The starting design is a minibinder of 93 residues, built from two helices and set against a phosphate transport regulator from Gammaproteobacteria. Every structure and outcome here is a model's prediction, and none is an experimental finding.

Target: MAMNNILGLFAHSPLKPLQKHSEKVTECSDLLIPFFQTTFSKNWEQAEEKRLEISQCEREADSLKREIRLKLPRGLFLPIDRTDLLELVTQQDKLANYAKDIAGRMIGRQFWYS

Starting binder: EKIIKQLKKLKENDELIEEILEKLDEALEDDGKDDDDKEKSLQAIMDELEQLFKDVTKDQKALIKLLKKMEEEEEEEEEEEEEEEEEEEEEEE

Backbone model:
Amino acid sequence: MAMNNILGLFAHSPLKPLQKHSEKVTECSDLLIPFFQTTFSKNWEQAEEKRLEISQCEREADSLKREIRLKLPRGLFLPIDRTDLLELVTQQDKLANYAKDIAGRMIGRQFWYS
Amino acid sequence: EKIIKQLKKLKENDELIEEILEKLDEALEDDGKDDDDKEKSLQAIMDELEQLFKDVTKDQKALIKLLKKMEEEEEEEEEEEEEEEEEEEEEEE
Repeated sequence: MAMNNILGLFAHSPLKPLQKHSEKVTECSDLLIPFFQTTFSKNWEQAEEKRLEISQCEREADSLKREIRLKLPRGLFLPIDRTDLLELVTQQDKLANYAKDIAGRMIGRQFWYS
Repeated sequence: EKIIKQLKKLKENDELIEEILEKLDEALEDDGKDDDDKEKSLQAIMDELEQLFKDVTKDQKALIKLLKKMEEEEEEEEEEEEEEEEEEEEEEE
């Protein structure tokens, strides 16, 4: 491993991928708002379109999480403790999963309303 | 320190989401209620979810700002080291 050690020269930084993961997770959770609006108006065709967008967004977030985990075994000189960073990624990824799960539940139950 | 606070907020938000999901499951499972009452119950739960996710999004944006600030500090540190090397005249013989 190239040691850019404590003097501040960087070979690898997990901050950028972590930033991208956080942004994607936020996008997933943000998409849930217009999804709710389509279900409130019982526009199930648009609701399904939003569900698919959320699902794609969740897949992208999951890919970023995996990329971060692949890099972490080598990041001993991180500005963030490794354990804290892994837990942050895990907890953030749950938000994307919740958004996908909520949308799926509402779509799967739509026949009950009709 | 600062990251730990953000992690704590994430865990709290996760717990709130799970609580509301339990309410949603109960509302969706009920088959003996009036359709109007069920729709009102689901609407209230969905309003709660909507508000919660607005708050969650705000917390996430604060985390993104923190991550960007930390990256900027790392870039500034690298730039200062390069400038110090150039400005050390005592090493230029």

Both binder helices lie along a largely helical face of the target. The first runs past target L88, Q91 and Y98 toward the basic R105 and R109. The second returns past target F40, F36, S29 and T26 to L15 and K16. Each variant is made from the current lead, initially the starting design, and compared with it. Changes always refer to binder residues.

The first variant combines D30→L, M46→F and E81→R. Binder M46 rests against target F36, F40 and M106, while the other two have no steady contact. The variant ranks worse. F46 keeps F40 and M106 but loses F36, and L30 and R81 stay unengaged. A rigid ring may fit poorly here, though any of the three changes could be responsible.

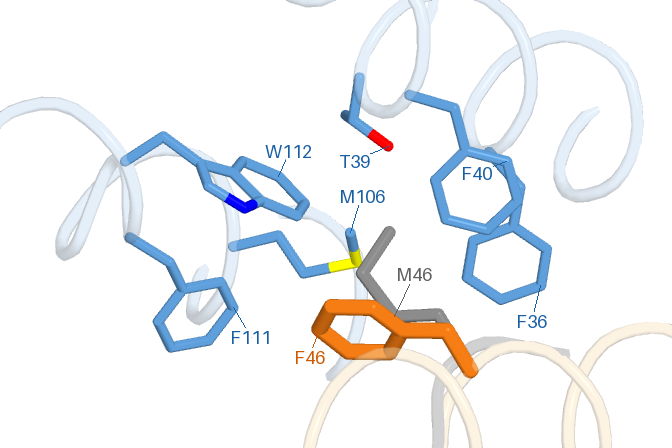
M46→F beside target F36, F40 and M106, with the old side chain gray, the new one orange and target residues blue. These views use one predicted model apiece and draw its polar contacts as dashes; the description keeps to bonds found in a majority of the models.

M46→I alters the same contact with target F36, F40 and M106, this time alone. The predicted effect is negative. Isoleucine reaches the same partners, but the pose shifts and binder L24 loses target M106. Hydrophobicity is apparently not enough, and the flexible, unbranched shape of methionine may matter.

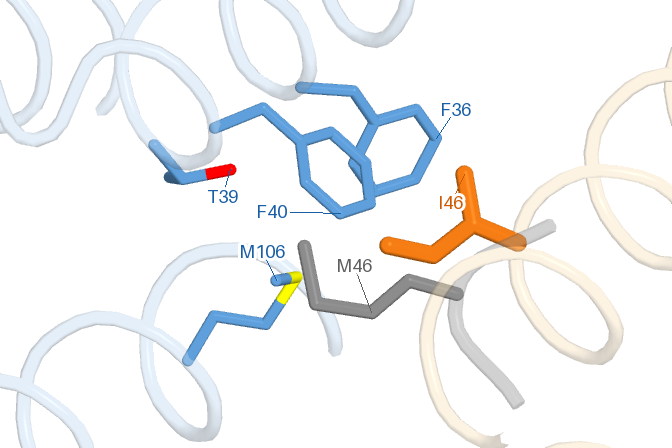
M46→I with target F36, T39, F40 and M106.

T57→Q lengthens a residue that hydrogen-bonds to target S29. The change is predicted to be harmless. Glutamine bonds to and lies against target D30 instead, so one polar partner seems to stand in for another. The lead keeps T57.

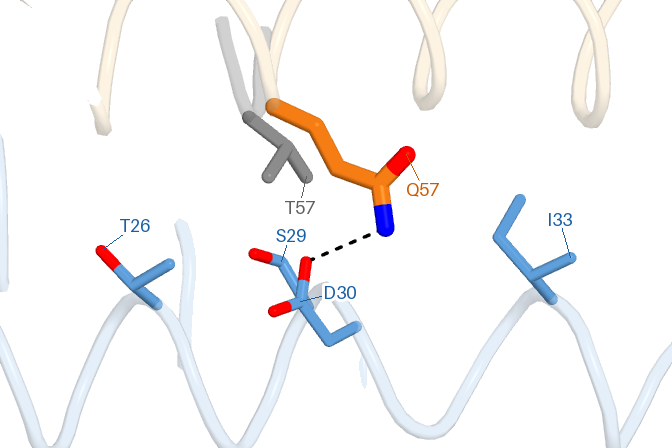
T57→Q near target S29 and D30.

K68→L replaces a lysine lying against target Q19. The ranking is about the same. Leucine turns to target L15 and the pose shifts, suggesting that the positive charge is dispensable when another contact is available.

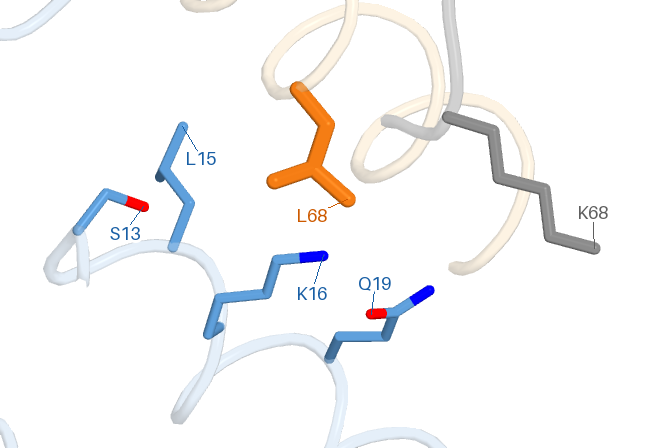
K68→L near target L15 and Q19, with the old binder laid onto the new pose.

Next come E50→A and L63→F. Binder E50 touches target I33 and F36, and L63 touches L88 and Q92. The pair is predicted to be harmful. Alanine hardly reaches its neighbors, phenylalanine keeps only L88, and the shifted pose breaks the bond from binder T57 to target S29. Lost packing at one site or extra bulk at the other could explain this.

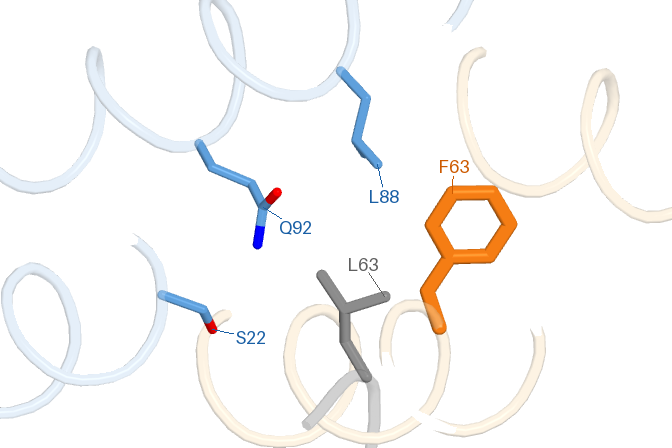
L63→F with target S22, L88 and Q92.

I17→A, E50→K and E74→M alter residues that contact target Y98, the I33 and F36 pair, and L15, respectively. This variant ranks far worse. The model cannot place the binder reliably, leaving no contacts to interpret. Removing the side chain beside Y98 and reversing a charge are both plausible causes.

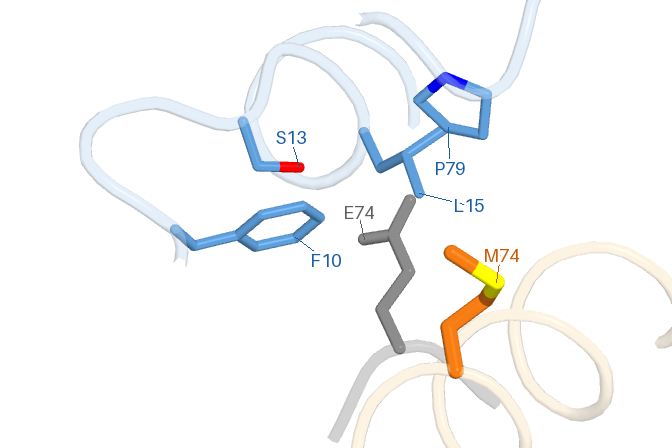
E74→M near target F10, S13, L15 and P79, with the variant laid onto the earlier design's pose.

E29→M changes a residue with no lasting target contact. The predicted effect is neutral. Methionine finds no partner either, which is probably why it matters little.

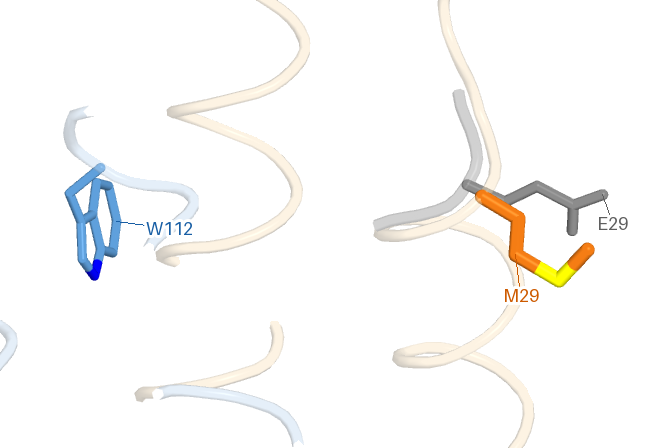
E29→M near target W112.

K68→E reverses the charge of the lysine beside target Q19. It ranks worse. Glutamate hydrogen-bonds to Q19, but the pose shifts, and binder E50, T57 and Q60 lose contacts with target F36, S29 and T26. Since leucine is tolerated, the added negative charge is the likelier problem, perhaps because target E23 is nearby.

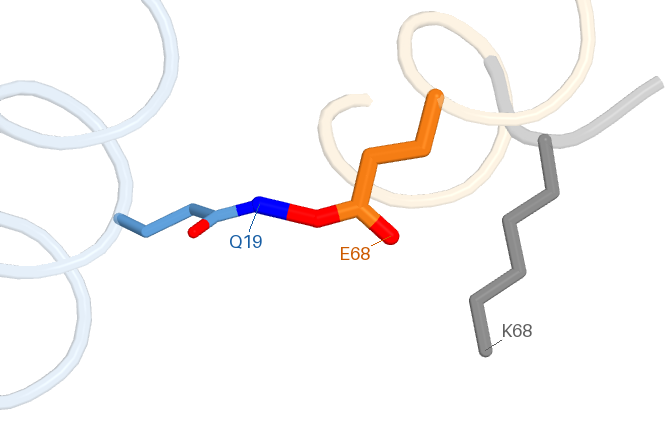
K68→E beside target Q19.

Another variant joins E39→D, L63→P and E71→A. Binder E39 and E71 form salt bridges with target K42 and K16, and L63 meets L88 and Q92. The predicted effect is strongly negative, and no dependable pose emerges. Proline is the natural suspect because it interrupts a helix's backbone hydrogen bonds, but both salt-bridging residues change too.

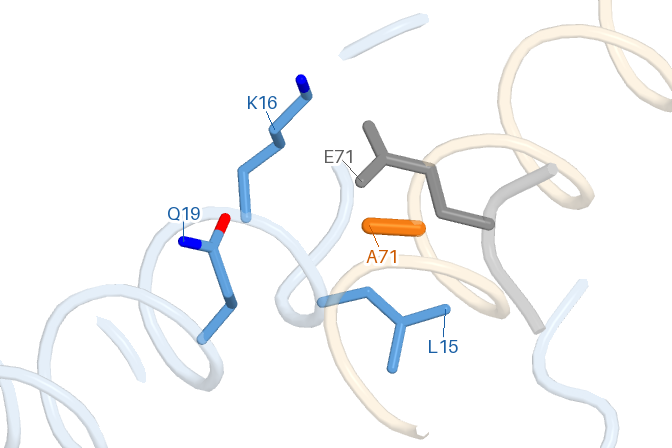
E71→A with target L15, K16 and Q19.

I64→Q and E74→D alter contacts with target S22 and E23, and with L15, respectively. Together they are predicted to be harmful. Q64 keeps its neighbors and hydrogen-bonds to T26 and the S22 backbone, while D74 leaves L15 and only grazes P79. New hydrogen bonds need not be a gain, since polar groups must give up water to form them, though the contacts do not settle which change is costly.

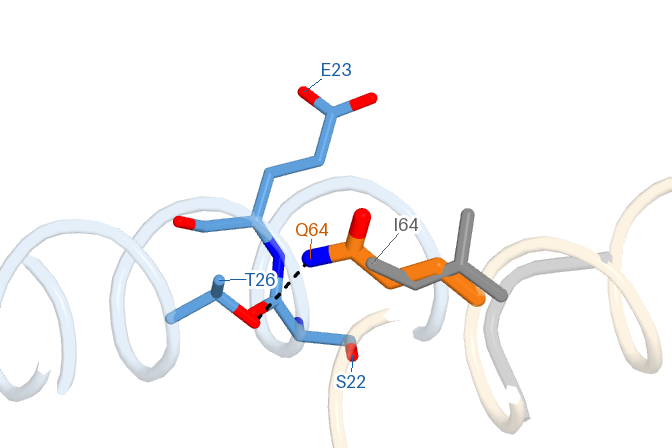
I64→Q with target S22, E23 and T26.

L28→E puts an acid in place of a leucine resting on target R109. The change is predicted to be helpful. Glutamate stays against R109 and forms salt bridges with it and R105, while binder K68 gains one with target E23. Charge complementarity is the likely reason, as a carboxylate suits this basic patch. The variant becomes the current lead.

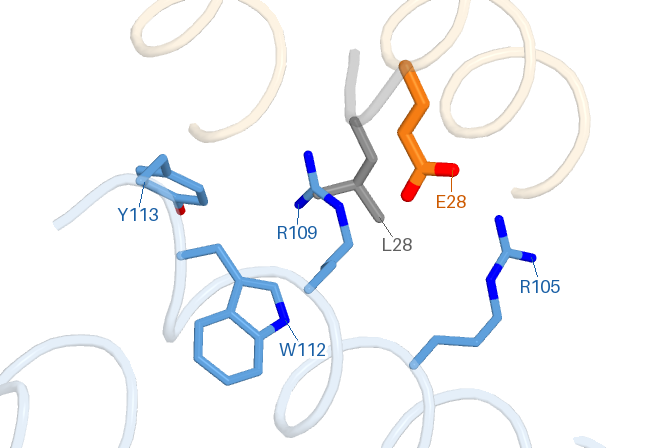
L28→E with target R105, R109, W112 and Y113.

L42→F and L63→I pair a position lacking steady contact with one that touches target L88 and Q92. The ranking holds about level. F42 reaches R109, and I63 keeps both partners, so a similarly sized aliphatic side chain appears acceptable at 63. Neither change is kept.

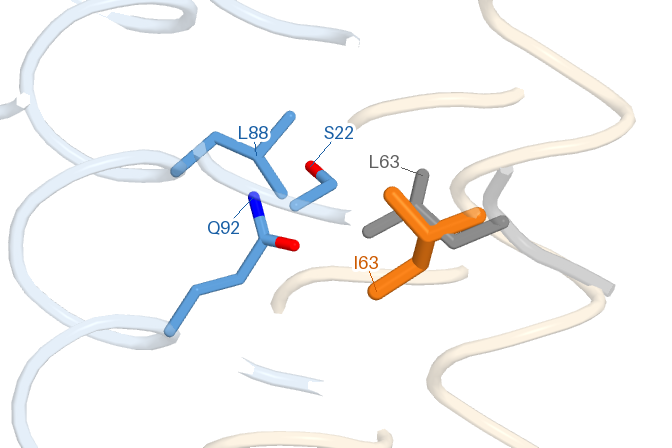
L63→I with target S22, L88 and Q92.

M46→E and Q60→D introduce two acids. In the current lead, binder M46 touches target F40 and M106, while Q60 lies against L95 and T26 and hydrogen-bonds to T26 and Q92. The variant ranks far worse, with no trustworthy placement. Burying charge near these hydrophobic residues is probably costly, although the two changes cannot be separated.

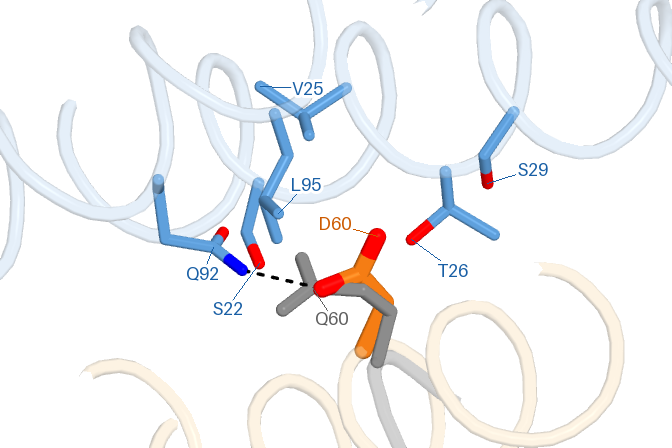
Q60→D among target T26, Q92 and L95.

D14→N and E78→A remove two acids. Binder D14 lies against target K94 and Y98, and E78 only brushes target L7 and A11. The predicted effect is positive. N14 keeps Y98 and hydrogen-bonds to the side chain and backbone of Q91, while A78 meets target F10. An amide can donate hydrogen bonds where a carboxylate cannot, which may help, but the credit belongs to the pair. Both changes enter the lead.

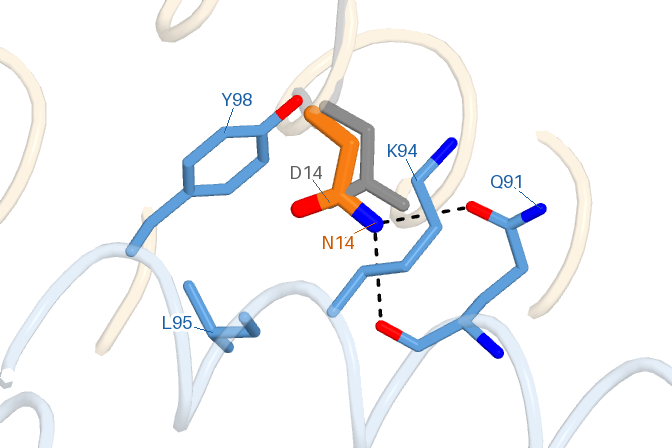
D14→N with target Q91, K94, L95 and Y98.

L42→I, K54→I and E71→I follow. Binder L42 now touches target R109, K54 touches I33, and E71 forms a salt bridge with K16. The variant ranks better. I42 and I54 keep those partners, I71 lies against L15, K16 and Q19, and binder E75 takes over the salt bridge. The gain may come from more nonpolar packing with the charge pair preserved. All three are carried forward, with none tested alone.

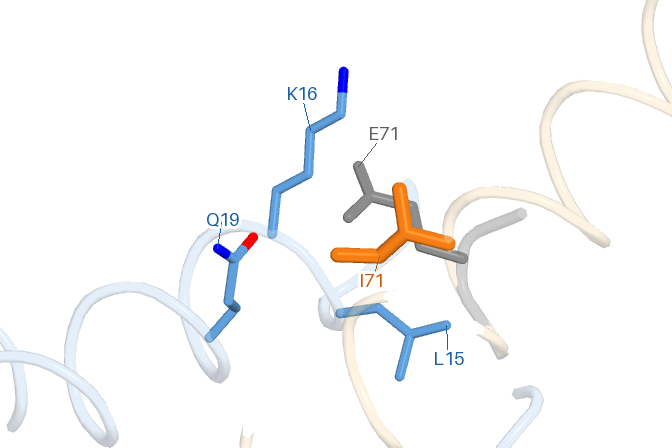
E71→I with target L15, K16 and Q19.

I4→M and E77→L alter a residue that grazes target D84 and one with no steady partner. They are predicted to be harmless. M4 settles against D84 and L77 against target F10, but these peripheral contacts seem to add little, and the lead stands.

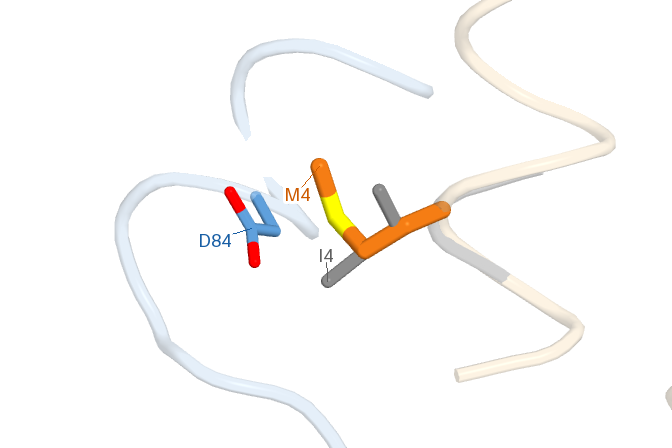
I4→M beside target D84.

F53→Y comes with I64→A and E74→A. Binder F53 sits among target S29, L32, L95 and I102, I64 touches S22, E23 and T26, and E74 now hydrogen-bonds to S13. The ranking is essentially unchanged. Tyrosine keeps the ring's partners, A64 retains only S22, and A74 loses contact. The ring site appears to accept a hydroxyl, and the trimmed side chains may be dispensable, unless the effects cancel. The lead is retained.

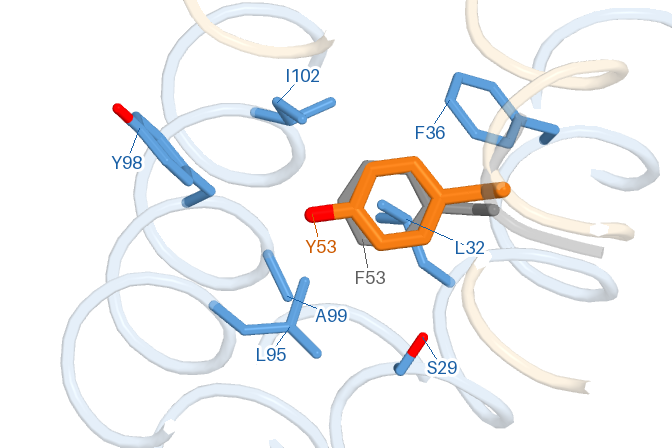
F53→Y among target S29, L32, L95 and I102.

E39→Y, Q60→E and K68→T are made together. Binder E39 barely reaches target R109, Q60 touches T26 and L95 and bonds to Q92, and K68 touches Q19 and pairs with E23. The combination is predicted to be harmful. Y39 gains target W112 and Y113, and T68 bonds to Q19, but the Q92 bond and E23 salt bridge disappear. Those losses, or a charge beside L95, may outweigh the gains.

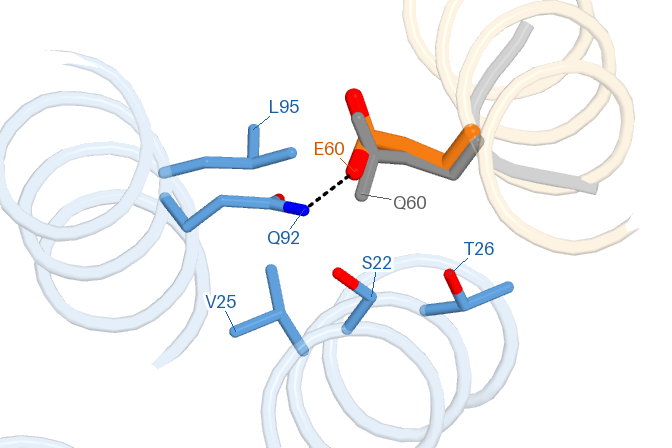
Q60→E near target T26, Q92 and L95.

The best design overall carries D14→N, L28→E, L42→I, K54→I, E71→I and E78→A. It ranks far better than the start, and its interface is predicted with confidence.

Final binder: EKIIKQLKKLKENNELIEEILEKLDEAEEDDGKDDDDKEKSIQAIMDELEQLFIDVTKDQKALIKLLKKMIEEEEEEAEEEEEEEEEEEEEEE

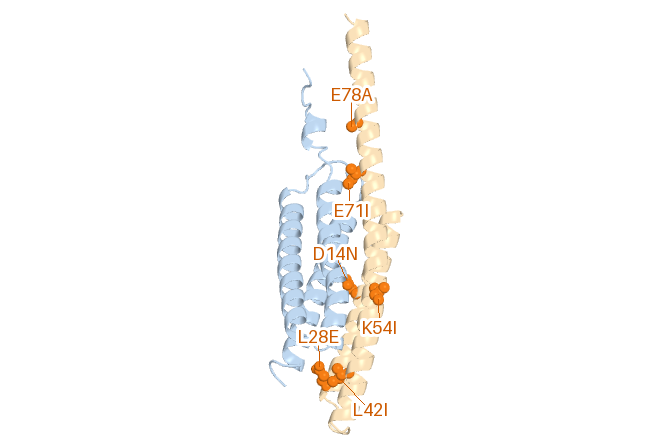
The final complex, with the target pale blue, the binder pale orange and side chains that differ from the start as orange spheres.

For this target, the predictions favor a hydrophobic center with well-matched polar groups around it. Binder L21, M46, L49 and F53 cover target F36, F40, L95, Y98, I102 and M106, while L7, L10 and L63 cover the region around L88 and Q91. Methionine is preferred at 46, either phenylalanine or tyrosine seems to serve at 53, and leucine or isoleucine at 63. The clearest single gain is an acid at 28, joining binder D25 opposite target R105 and R109. With less direct evidence, the predictions favor neutral amides at 14 and 60, facing target Q91 and Q92, and isoleucines at 54 and 71, facing I33 and L15, with binder E75 pairing with K16.

They disfavor isoleucine at 46 and glutamate at 68. Combined changes also caution against an acid or ring at 46, an acid at 60, proline or a ring at 63, and replacing E50 with alanine or lysine. Extra contacts at the margins are not in themselves expected to strengthen binding.